A binder for this site on an alpha/beta fold hydrolase from Nocardia jiangxiensis faced a mixed chemical problem. Nonpolar side chains lay among acidic and basic ones on helices and adjoining loops, and covering such a surface can strip water from charges that then need new partners.

The target sequence was: MRFVLVHGGFHGAWCWGRTISELRQLGHDAIAIDLPGHGDRRDQRSTLSDRRDAIVEAVEPGDVLVGHSSGGYDITVAADVIPELLRHLVYLAASLPLEGRTLLEATGGALRVKRAMDRSRT

The starting binder, a nanobody, was: QVQLVESGGGLVQAGGSLRLSCAASGFTSDIDLIAWYRQAPGKEREWVAAILGSGSIEKYADSVKGRFTISRDNAKNTVYLQMNSLKPEDTAVYYCYVYTGDTYWGQGTQVTVSA

Computed backbone of the complex, before any changes:
């Protein structure tokens, strides 16, 4: 599986280094992103739409999307836009750094993300 | 009133091309995403392609990547799906989809690809 790792507040992609290494040792792939206004993107505007677009740009079909702490809001917003890109959503409250095995266990039993069918305004 | 109008469907031989259009009108909110879905007989509806409202980010399902291209004419609020190298497996009703925080569906246009 390929994991897309989204940091919480006061963090950046840098917080995932151990997690990425351990996932790769277990035969998975992983990337971490910086949201706008954070890490290597610290000089960028950071509206809700900007953060959503950064996540959607990074995600490929079949990815597992992982949000730590406040990053859970951002992955939820991204998943609402096009849930079909995503295999699973994983919401983490645990302290970082996180072991890759622990993330795999948190991902176990997750269902495919499905689009809500009938949210049209009238 | 909100309207999504698909056009461009039809019958085509395998290896051929079609261009679908989706004209979106009557929206009072910014459009966050426009997408195409399809549903073949006896199957669940599946996502095909999407373009974010900014027009800079395009996404494709693996089954169509390299063959289909989504694009947007911002002046007309119209989204296109260029479908090349069509296969019988692409036969479906194609639906336009718009996300604004609420979801909107078009009525669909039939695409039939004969062997």
């Amino acid at each position: 599986m390929r994991f897309v790792l989204v940091h919480g507040g006061f963090h950046g992609a840098w917080c995932w280094g151990r997690t990425i290494s351990e996932l790769r040792q277990l035969g998975h792939d992983a990337i971490a992103i910086d949201l706008p206004g954070h890490g290597d993107r610290r000089d960028q505007r950071s509206t809700l739409s900007d953060r959503r677009d950064a996540i959607v740009e990074a995600v490929e079909p079949g990815d597992v999307l992982v949000g730590h702490s406040s990053g859970g809001y951002d992955i939820t917003v991204a998943a609402d836009v096009i849930p079909e890109l995503l295999r699973h959503l994983v919401y983490l409250a645990a302290s970082l750094p996180l072991e890759g095995r622990t993330l795999l266990e948190a991902t176990g039993g997750a269902l495919r993300v499905k689009r809500a069918m009938d949210r049209s305004r009238t | 009133q909100v309207q999504l109008v698909e056009s461009g469907g039809g019958l085509v031989q395998a290896g051929g091309s079609l261009r679908l259009s989706c004209a979106a009108s009557g929206f009072t909110s910014d459009i966050d995403l426009i997408a195409w879905y399809r549903q073949a007989p006896g199957k669940e509806r599946e996502w095909v392609a999407a373009i974010l409202g900014s027009g800079s980010i395009e996404k494709y399902a693996d089954s169509v990547k390299g063959r289909f291209t989504i694009s947007r004419d911002n002046a007309k609020n119209t989204v296109y799906l260029q479908m090349n190298s069509l296969k019988p497996e692409d036969t479906a009703v194609y639906y336009c989809y718009v996300y604004t925080g609420d979801t909107y569906w078009g009525q669909g246009t039939q695409v039939t690809v004969s062997a």

All structures and binding changes described here were predicted by computer, and none was measured. Numbering runs sequentially along each chain rather than by an antibody scheme, and residues belong to the binder unless assigned to the target. Each mutant was built from, and compared with, the best design so far, called the template.

The first mutant carried Y104S in CDR3, the third binding loop, where Tyr104 had no regular partner on the target. The swap was predicted to be harmless but no help, so it was not kept. Serine found no partner either, which probably explained the indifference.

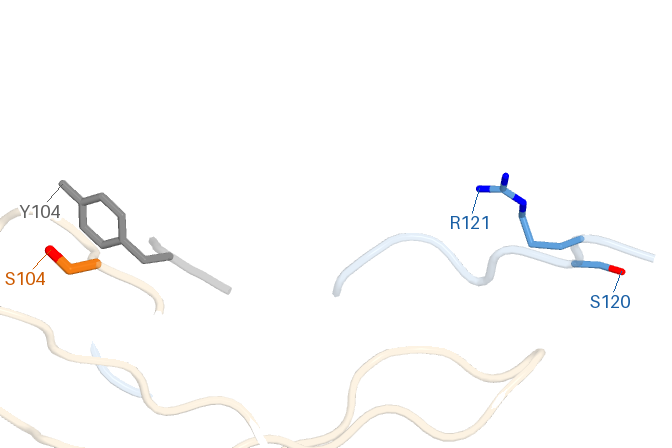
Y104S is shown near target Ser120 and Arg121, with the old side chain gray, the new one orange and target residues blue. Only one of the repeated predictions is pictured each time, with dashes for its possible hydrogen bonds; the text follows the consensus of the predictions, so the two can differ.

In L33D+A50L+L52A+D102G, the original Leu33 lay against target Val81 and Ile82, and Leu52 against target Asp53 and Val56. Ala50 and Asp102 only grazed target Ile82 and Arg119, respectively. Predicted affinity fell sharply, and no reliable complex emerged. Losing two leucines from the nonpolar patch was a plausible cause, though no single swap could be blamed.

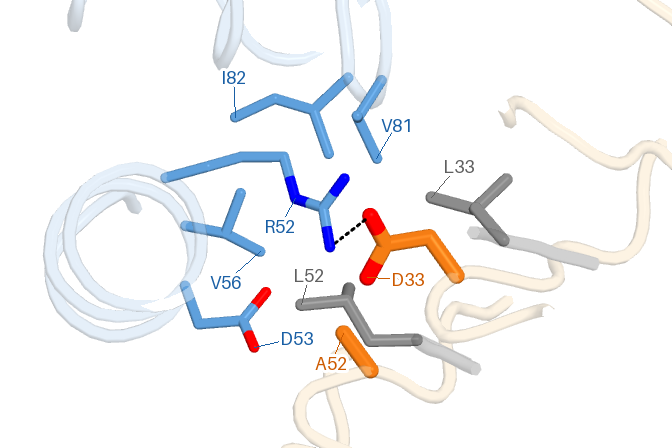
L33D and L52A are shown with target Arg52, Asp53, Val56, Val81 and Ile82.

I57V+Y97V altered Ile57, which rested on target Asp53 and Glu57, and Tyr97, which touched and hydrogen-bonded to target Arg115. The pair was predicted to be very harmful, leaving the binder's placement uncertain. Both side chains became shorter, and valine could not have supplied the tyrosine's hydrogen bond.

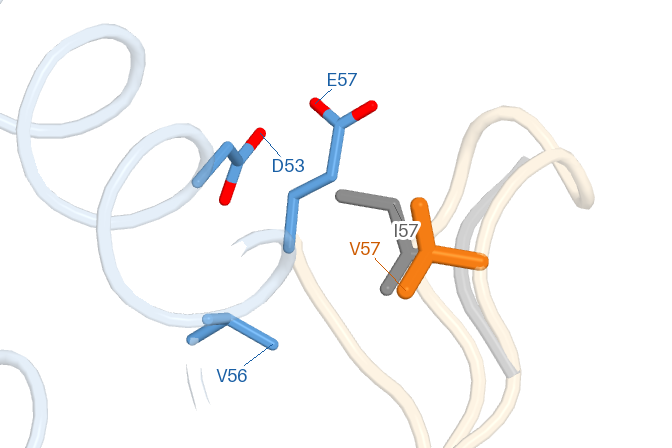
I57V is shown with target Asp53, Val56 and Glu57.

D102L replaced a CDR3 aspartate that just brushed target Arg119. Predicted affinity hardly moved, and the template stood. Leucine made no lasting contact, suggesting that this position contributed little.

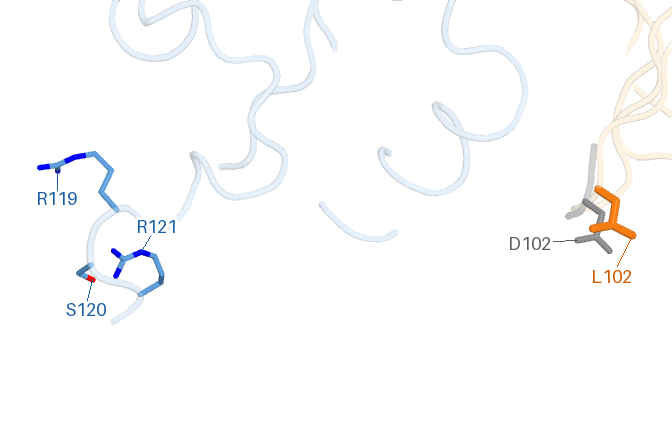
D102L is shown near target Arg119, Ser120 and Arg121.

D32I changed a CDR1 aspartate that lay against target Arg52 and formed a salt bridge with it. Predicted affinity rose, and this mutant became the template. Ile32 still touched target Arg52 and also reached target Val81, so the added nonpolar burial probably outweighed the salt bridge. Ion pairs at a surface often yield little, because water already solvates both partners well.

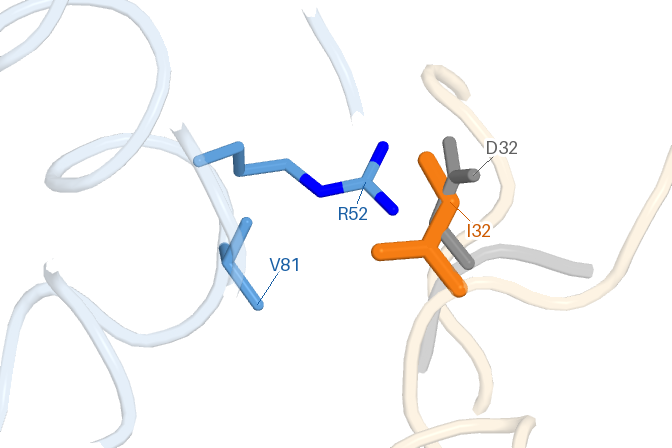
D32I is shown with target Arg52 and Val81.

L52F+D102L involved Leu52 of CDR2, seated on target Asp53 and Val56, and Asp102, now free of the target. The combination was predicted to be harmful. Phe52 retained only target Val56, and a salt bridge from Lys65 to target Glu60 disappeared, although Tyr99 gained a hydrogen bond to target Asp80. Since D102L alone had been harmless earlier, a poorly fitting ring was the likelier cause.

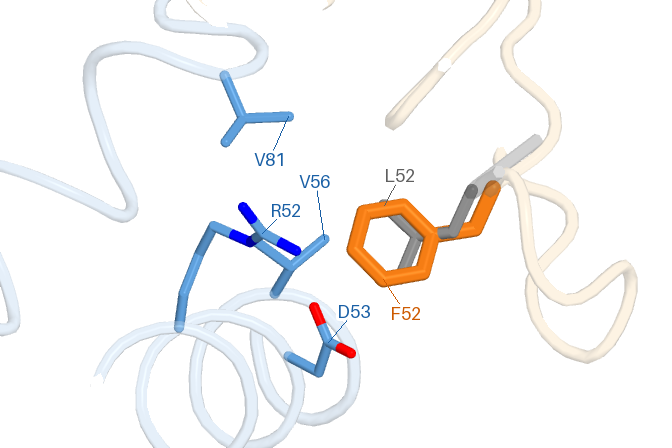
L52F is shown with target Arg52, Asp53, Val56 and Val81.

Next came L33R+Y99F+T103S+Y104D. Leu33 had covered target Val81 and Ile82, Tyr99 had met target Asp80 and Val81, Thr103 had skimmed target Arg119 and Ser120, and Tyr104 had been unengaged. Predicted affinity fell. Arg33 touched target Val81, bonded to its backbone and paired with target Glu84, while Asp104 paired with target Arg121 and Ser103 made only glancing contacts. However, Phe99 lost target Val81, and Ile32, Trp47 and Leu52 each lost a packing partner. The new salt bridges apparently did not repay the lost packing.

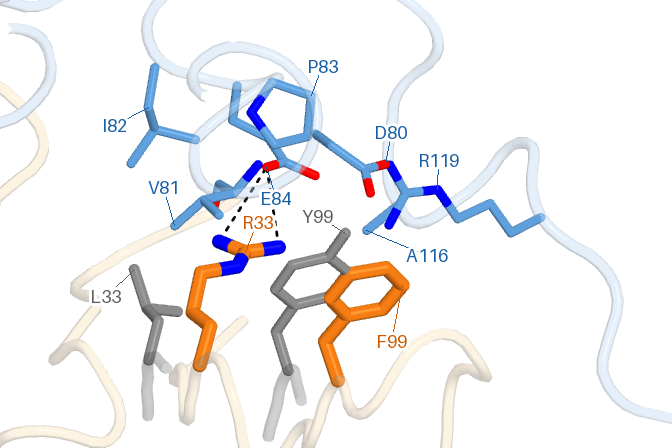
L33R and Y99F are shown with target residues including Asp80, Val81, Ile82 and Glu84.

L52I+Y104W changed the leucine on target Asp53 and Val56, together with the unengaged Tyr104. These swaps were predicted to be harmful. The binder shifted, with Ile52 scarcely reaching target Val56 and Trp104 grazing target Thr122. Ile32 lost target Val81, although Tyr97 and Trp105 gained contacts. Isoleucine branches closer to the backbone than leucine and may have fitted less well, but its effect was not isolated.

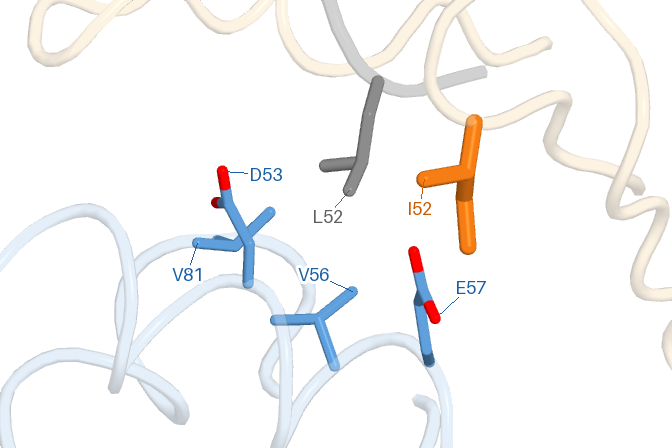
L52I is shown with target Asp53, Val56, Glu57 and Val81.

Before the swaps L33V+G53F+Y99I+T103D, Leu33 and Tyr99 together covered target Asp80, Val81 and Ile82, Gly53 had no partner, and Thr103 lightly met target Arg119 and Ser120. A large fall in predicted affinity followed, with no dependable binding geometry. Reshaping two side chains around target Val81 may have contributed, as may replacing a flexible glycine.

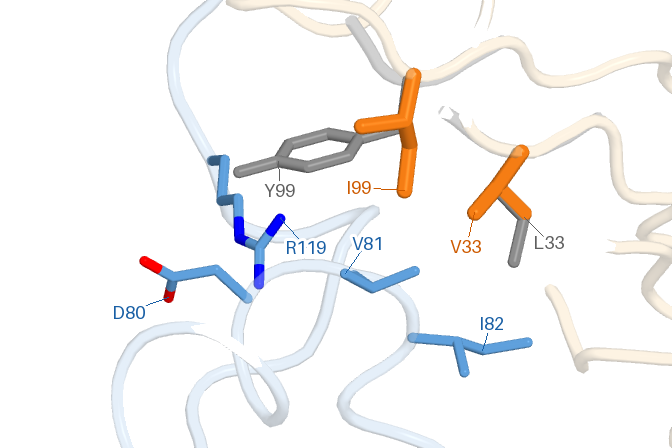
Y99I and L33V are overlaid on the template's pose, with target Asp80, Val81, Ile82 and Arg119.

I32D+L33A+E58K+T103D altered the CDR1 pair that covered target Arg52, Val81 and Ile82, along with the unengaged Glu58 and Thr103, which skimmed target Arg119 and Ser120. The set was predicted to be harmless, and the template remained. Asp32 regained its salt bridge, Ala33 only brushed target Val81, and Lys58 and Asp103 held no contact. Ala50 and Lys59 now met target Ile82, perhaps compensating for the missing leucine.

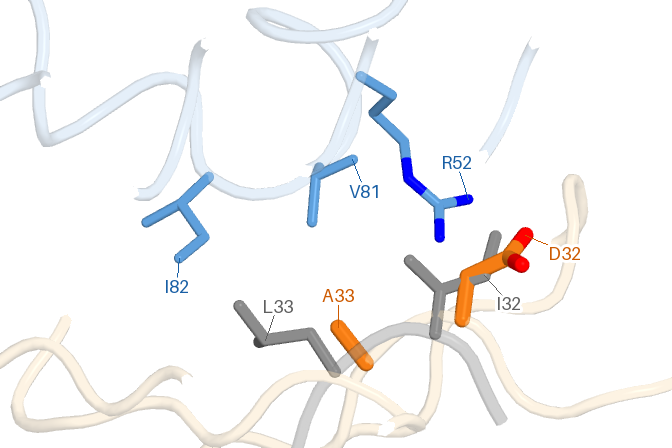
I32D and L33A are shown with target Arg52, Val81 and Ile82.

L52K put a charge in place of the leucine resting on target Asp53 and Val56. Predicted affinity fell. The binder adopted a different orientation, in which Lys52 hydrogen-bonded to the backbone of target Val56, Glu57 and Val59. Taken with the phenylalanine and isoleucine mutants, this suggested that both leucine's shape and its nonpolar character mattered.

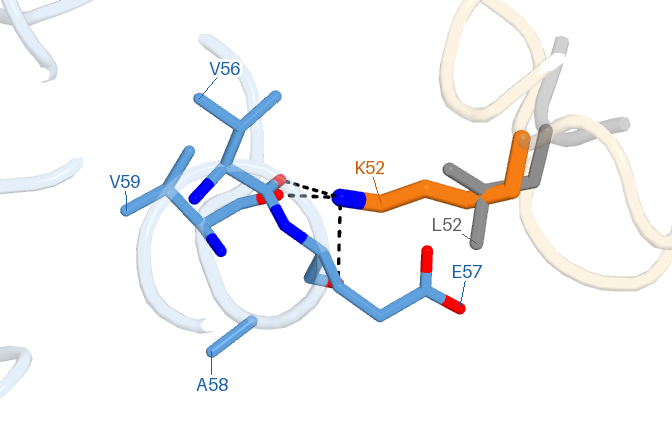
L52K is shown with target Val56, Glu57, Ala58 and Val59, the old binder overlaid on the new pose.

In I32V+L33Y+Y97H+Y99G, the old CDR1 pair had covered target Arg52, Val81 and Ile82. Tyr97 in this template leaned on target Ala116, and Tyr99 on target Asp80 and Val81. The mutant was predicted to be severely harmed and could not be placed reliably. Four contacting side chains had changed together, so the cause stayed unresolved.

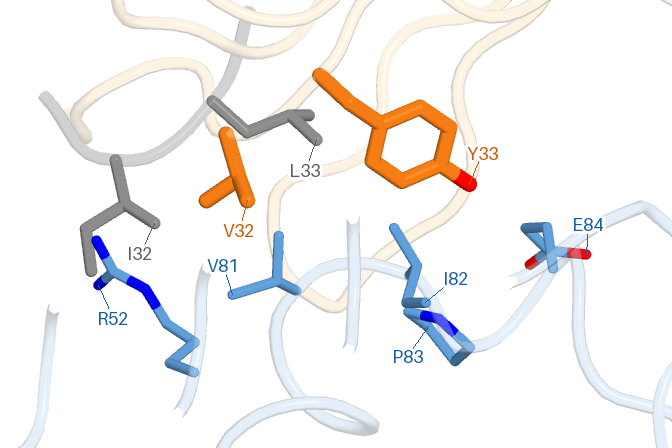
L33Y and I32V are shown with target residues including Arg52, Val81 and Ile82.

Y99L+Y104E replaced the tyrosine on target Asp80 and Val81 and the tyrosine with no partner. Predicted affinity fell steeply, and no trustworthy structure remained to explain why. Position 104 had tolerated serine, which cast suspicion on Leu99, a side chain with no polar group to offer target Asp80. An effect of the added negative charge could not be excluded.

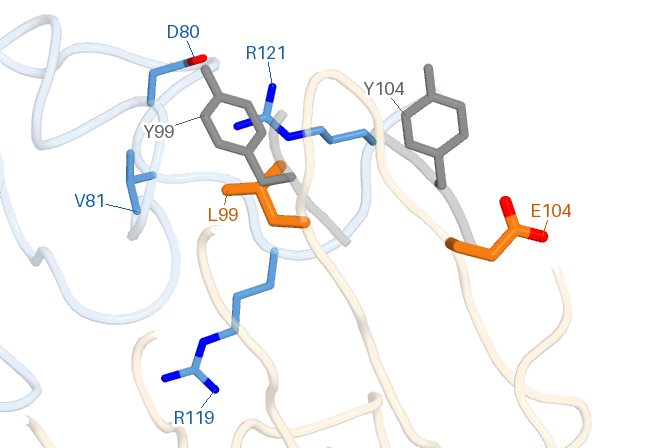
Y99L and Y104E are shown with target Asp80, Val81, Arg119 and Arg121.

Y97L exchanged only the CDR3 tyrosine beside target Ala116. This single swap was predicted to be very harmful, leaving no well-defined complex. The modest old contact did not explain so large an effect, but mutants with valine or histidine here had fared similarly. Tyrosine's size and hydroxyl may have supported the loop or its approach to the target.

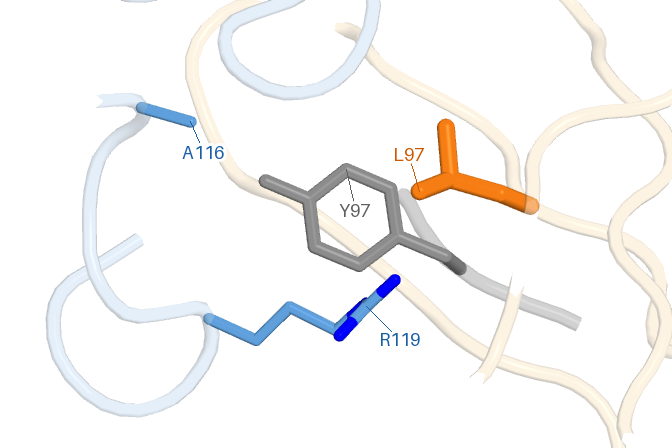
Y97L is shown with target Ala116 and Arg119.

L52F+K59L+Y99Q+D102S included Lys59, which hydrogen-bonded to the backbone of target Val56, Glu57 and Val59, lay against target Glu57 and Leu85, and paired with target Glu60. Leu52 and Tyr99 covered their usual patches around target Val56 and Val81, and Asp102 was free. Predicted affinity fell a long way, and the binding mode became uncertain. Leucine could not have reproduced the lysine's polar bonds, though the other swaps may have shared the blame.

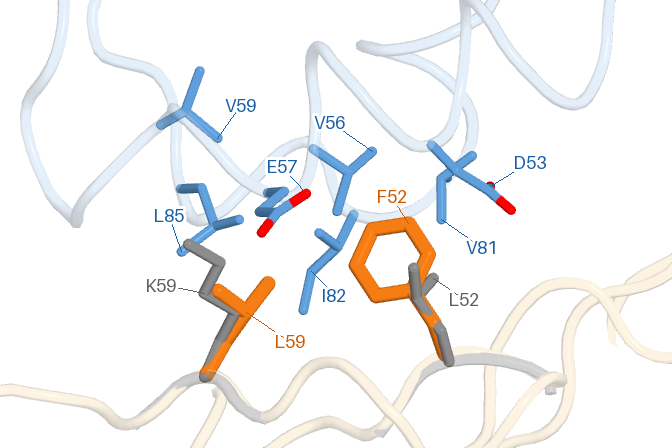
K59L and L52F are overlaid on the template's pose, with target residues including Val56, Glu57, Val59 and Leu85.

I57V+Y99K changed Ile57, now touching target Glu57, and Tyr99, on target Asp80 and Val81. The pair was predicted to be helpful, and both swaps entered the template. Val57 kept its contact, while Lys99 preserved the tyrosine's packing and added a salt bridge to target Asp80. Lysine's hydrocarbon stem and charged tip probably suited these neighbors well enough to offset its closeness to positive target Arg119 and the loss of Trp105's contact with target Met117. The tolerance of Val57 also pointed to Y97V as the trouble in I57V+Y97V.

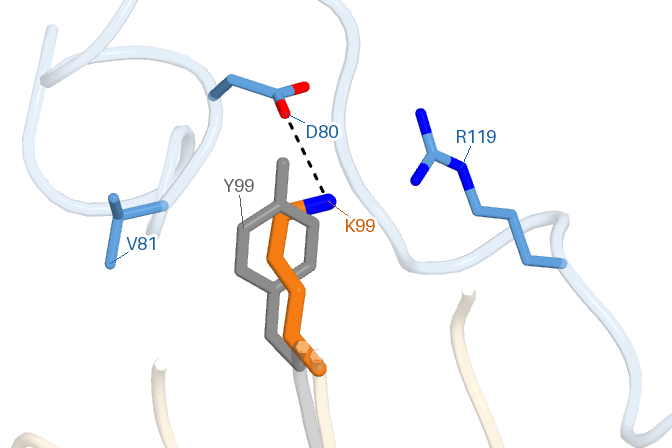
Y99K is shown with target Asp80, Val81 and Arg119.

I34M+G53L+G55S+T103D altered four residues that had no persistent contact in this template. Predicted affinity rose, and all four were carried forward. The binder shifted, with Ser55 hydrogen-bonding to target Glu57 and Asp103 forming a salt bridge with target Arg115, while Met34 and Leu53 stayed unengaged. Tyr37 and Ser54 gained hydrogen bonds to target Arg115 and Asp53, respectively, and Leu52 reached target Glu57, although Lys65 lost target Glu60. The new polar bonds plausibly helped, but no swap earned sole credit, and Asp103 had found no partner in an earlier mutant.

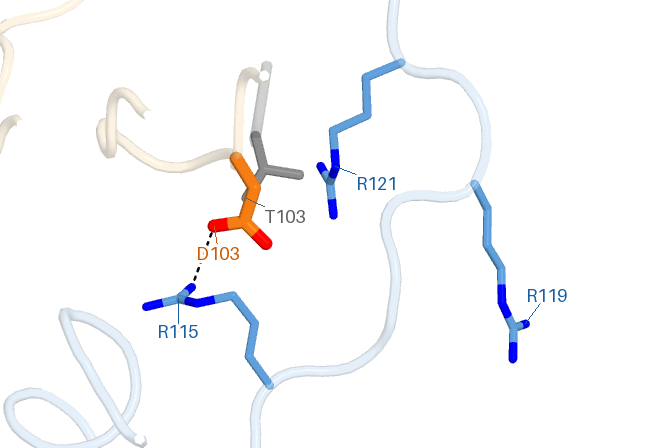
T103D is shown with target Arg115, Arg119 and Arg121.

I32Q substituted an amide side chain for the isoleucine on target Arg52 and Val81. The swap was predicted to be harmful and was dropped. Gln32 only skimmed both residues, and the binder moved. Arg45, Ser54 and Ser55 found new contacts, but Tyr37 lost its bond to target Arg115, and Trp47 and Leu52 lost packing. Glutamine seemed to offer neither isoleucine's nonpolar fit nor aspartate's charge pairing.

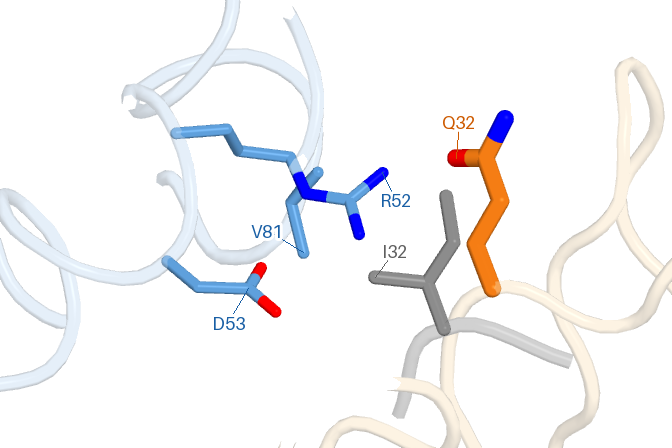
I32Q is shown with target Arg52, Asp53 and Val81.

The best design therefore carried D32I+I34M+G53L+G55S+I57V+Y99K+T103D. Its predicted affinity was far above that of the start, although its interface was modelled with only moderate confidence.

Its sequence was: QVQLVESGGGLVQAGGSLRLSCAASGFTSDIILMAWYRQAPGKEREWVAAILLSSSVEKYADSVKGRFTISRDNAKNTVYLQMNSLKPEDTAVYYCYVKTGDDYWGQGTQVTVSA

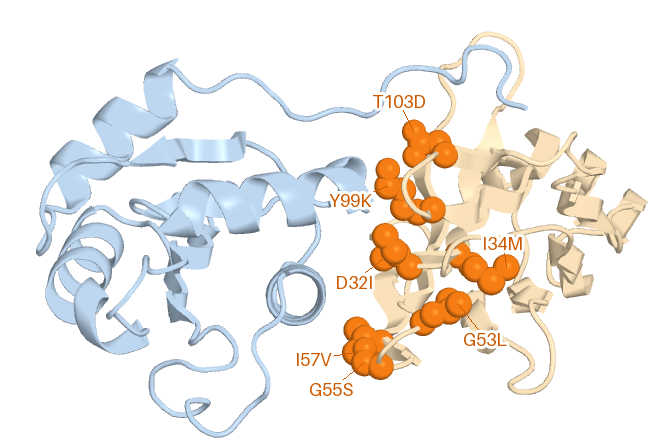
The whole final complex is shown with the target pale blue, the binder pale orange and side chains that differ from the start as orange spheres.

Overall, the predictions favored a nonpolar center: isoleucine at 32 and leucine at 33 over target Val81 and its neighbors, leucine at 52 on target Val56, and framework Trp47 against target Ile82 and Leu85. Around it they favored matched polar groups. Lys59 served the target backbone and target Glu60, Lys99 combined packing with a charge for target Asp80, and Ser54 and Ser55 bonded to target Asp53 and Glu57. Tyr37, Tyr97, Asp103 and Trp105 gathered around target Arg115, with Tyr37 also bonding to target Glu84.

Single swaps argued against glutamine at 32, lysine at 52 and especially leucine at 97. Combined swaps cautioned, less directly, against other shapes at 52, removal of Lys59, and uncharged replacements for the tyrosine at 99. New charge pairs were favored when the nonpolar packing survived alongside them, and not when they came at its expense.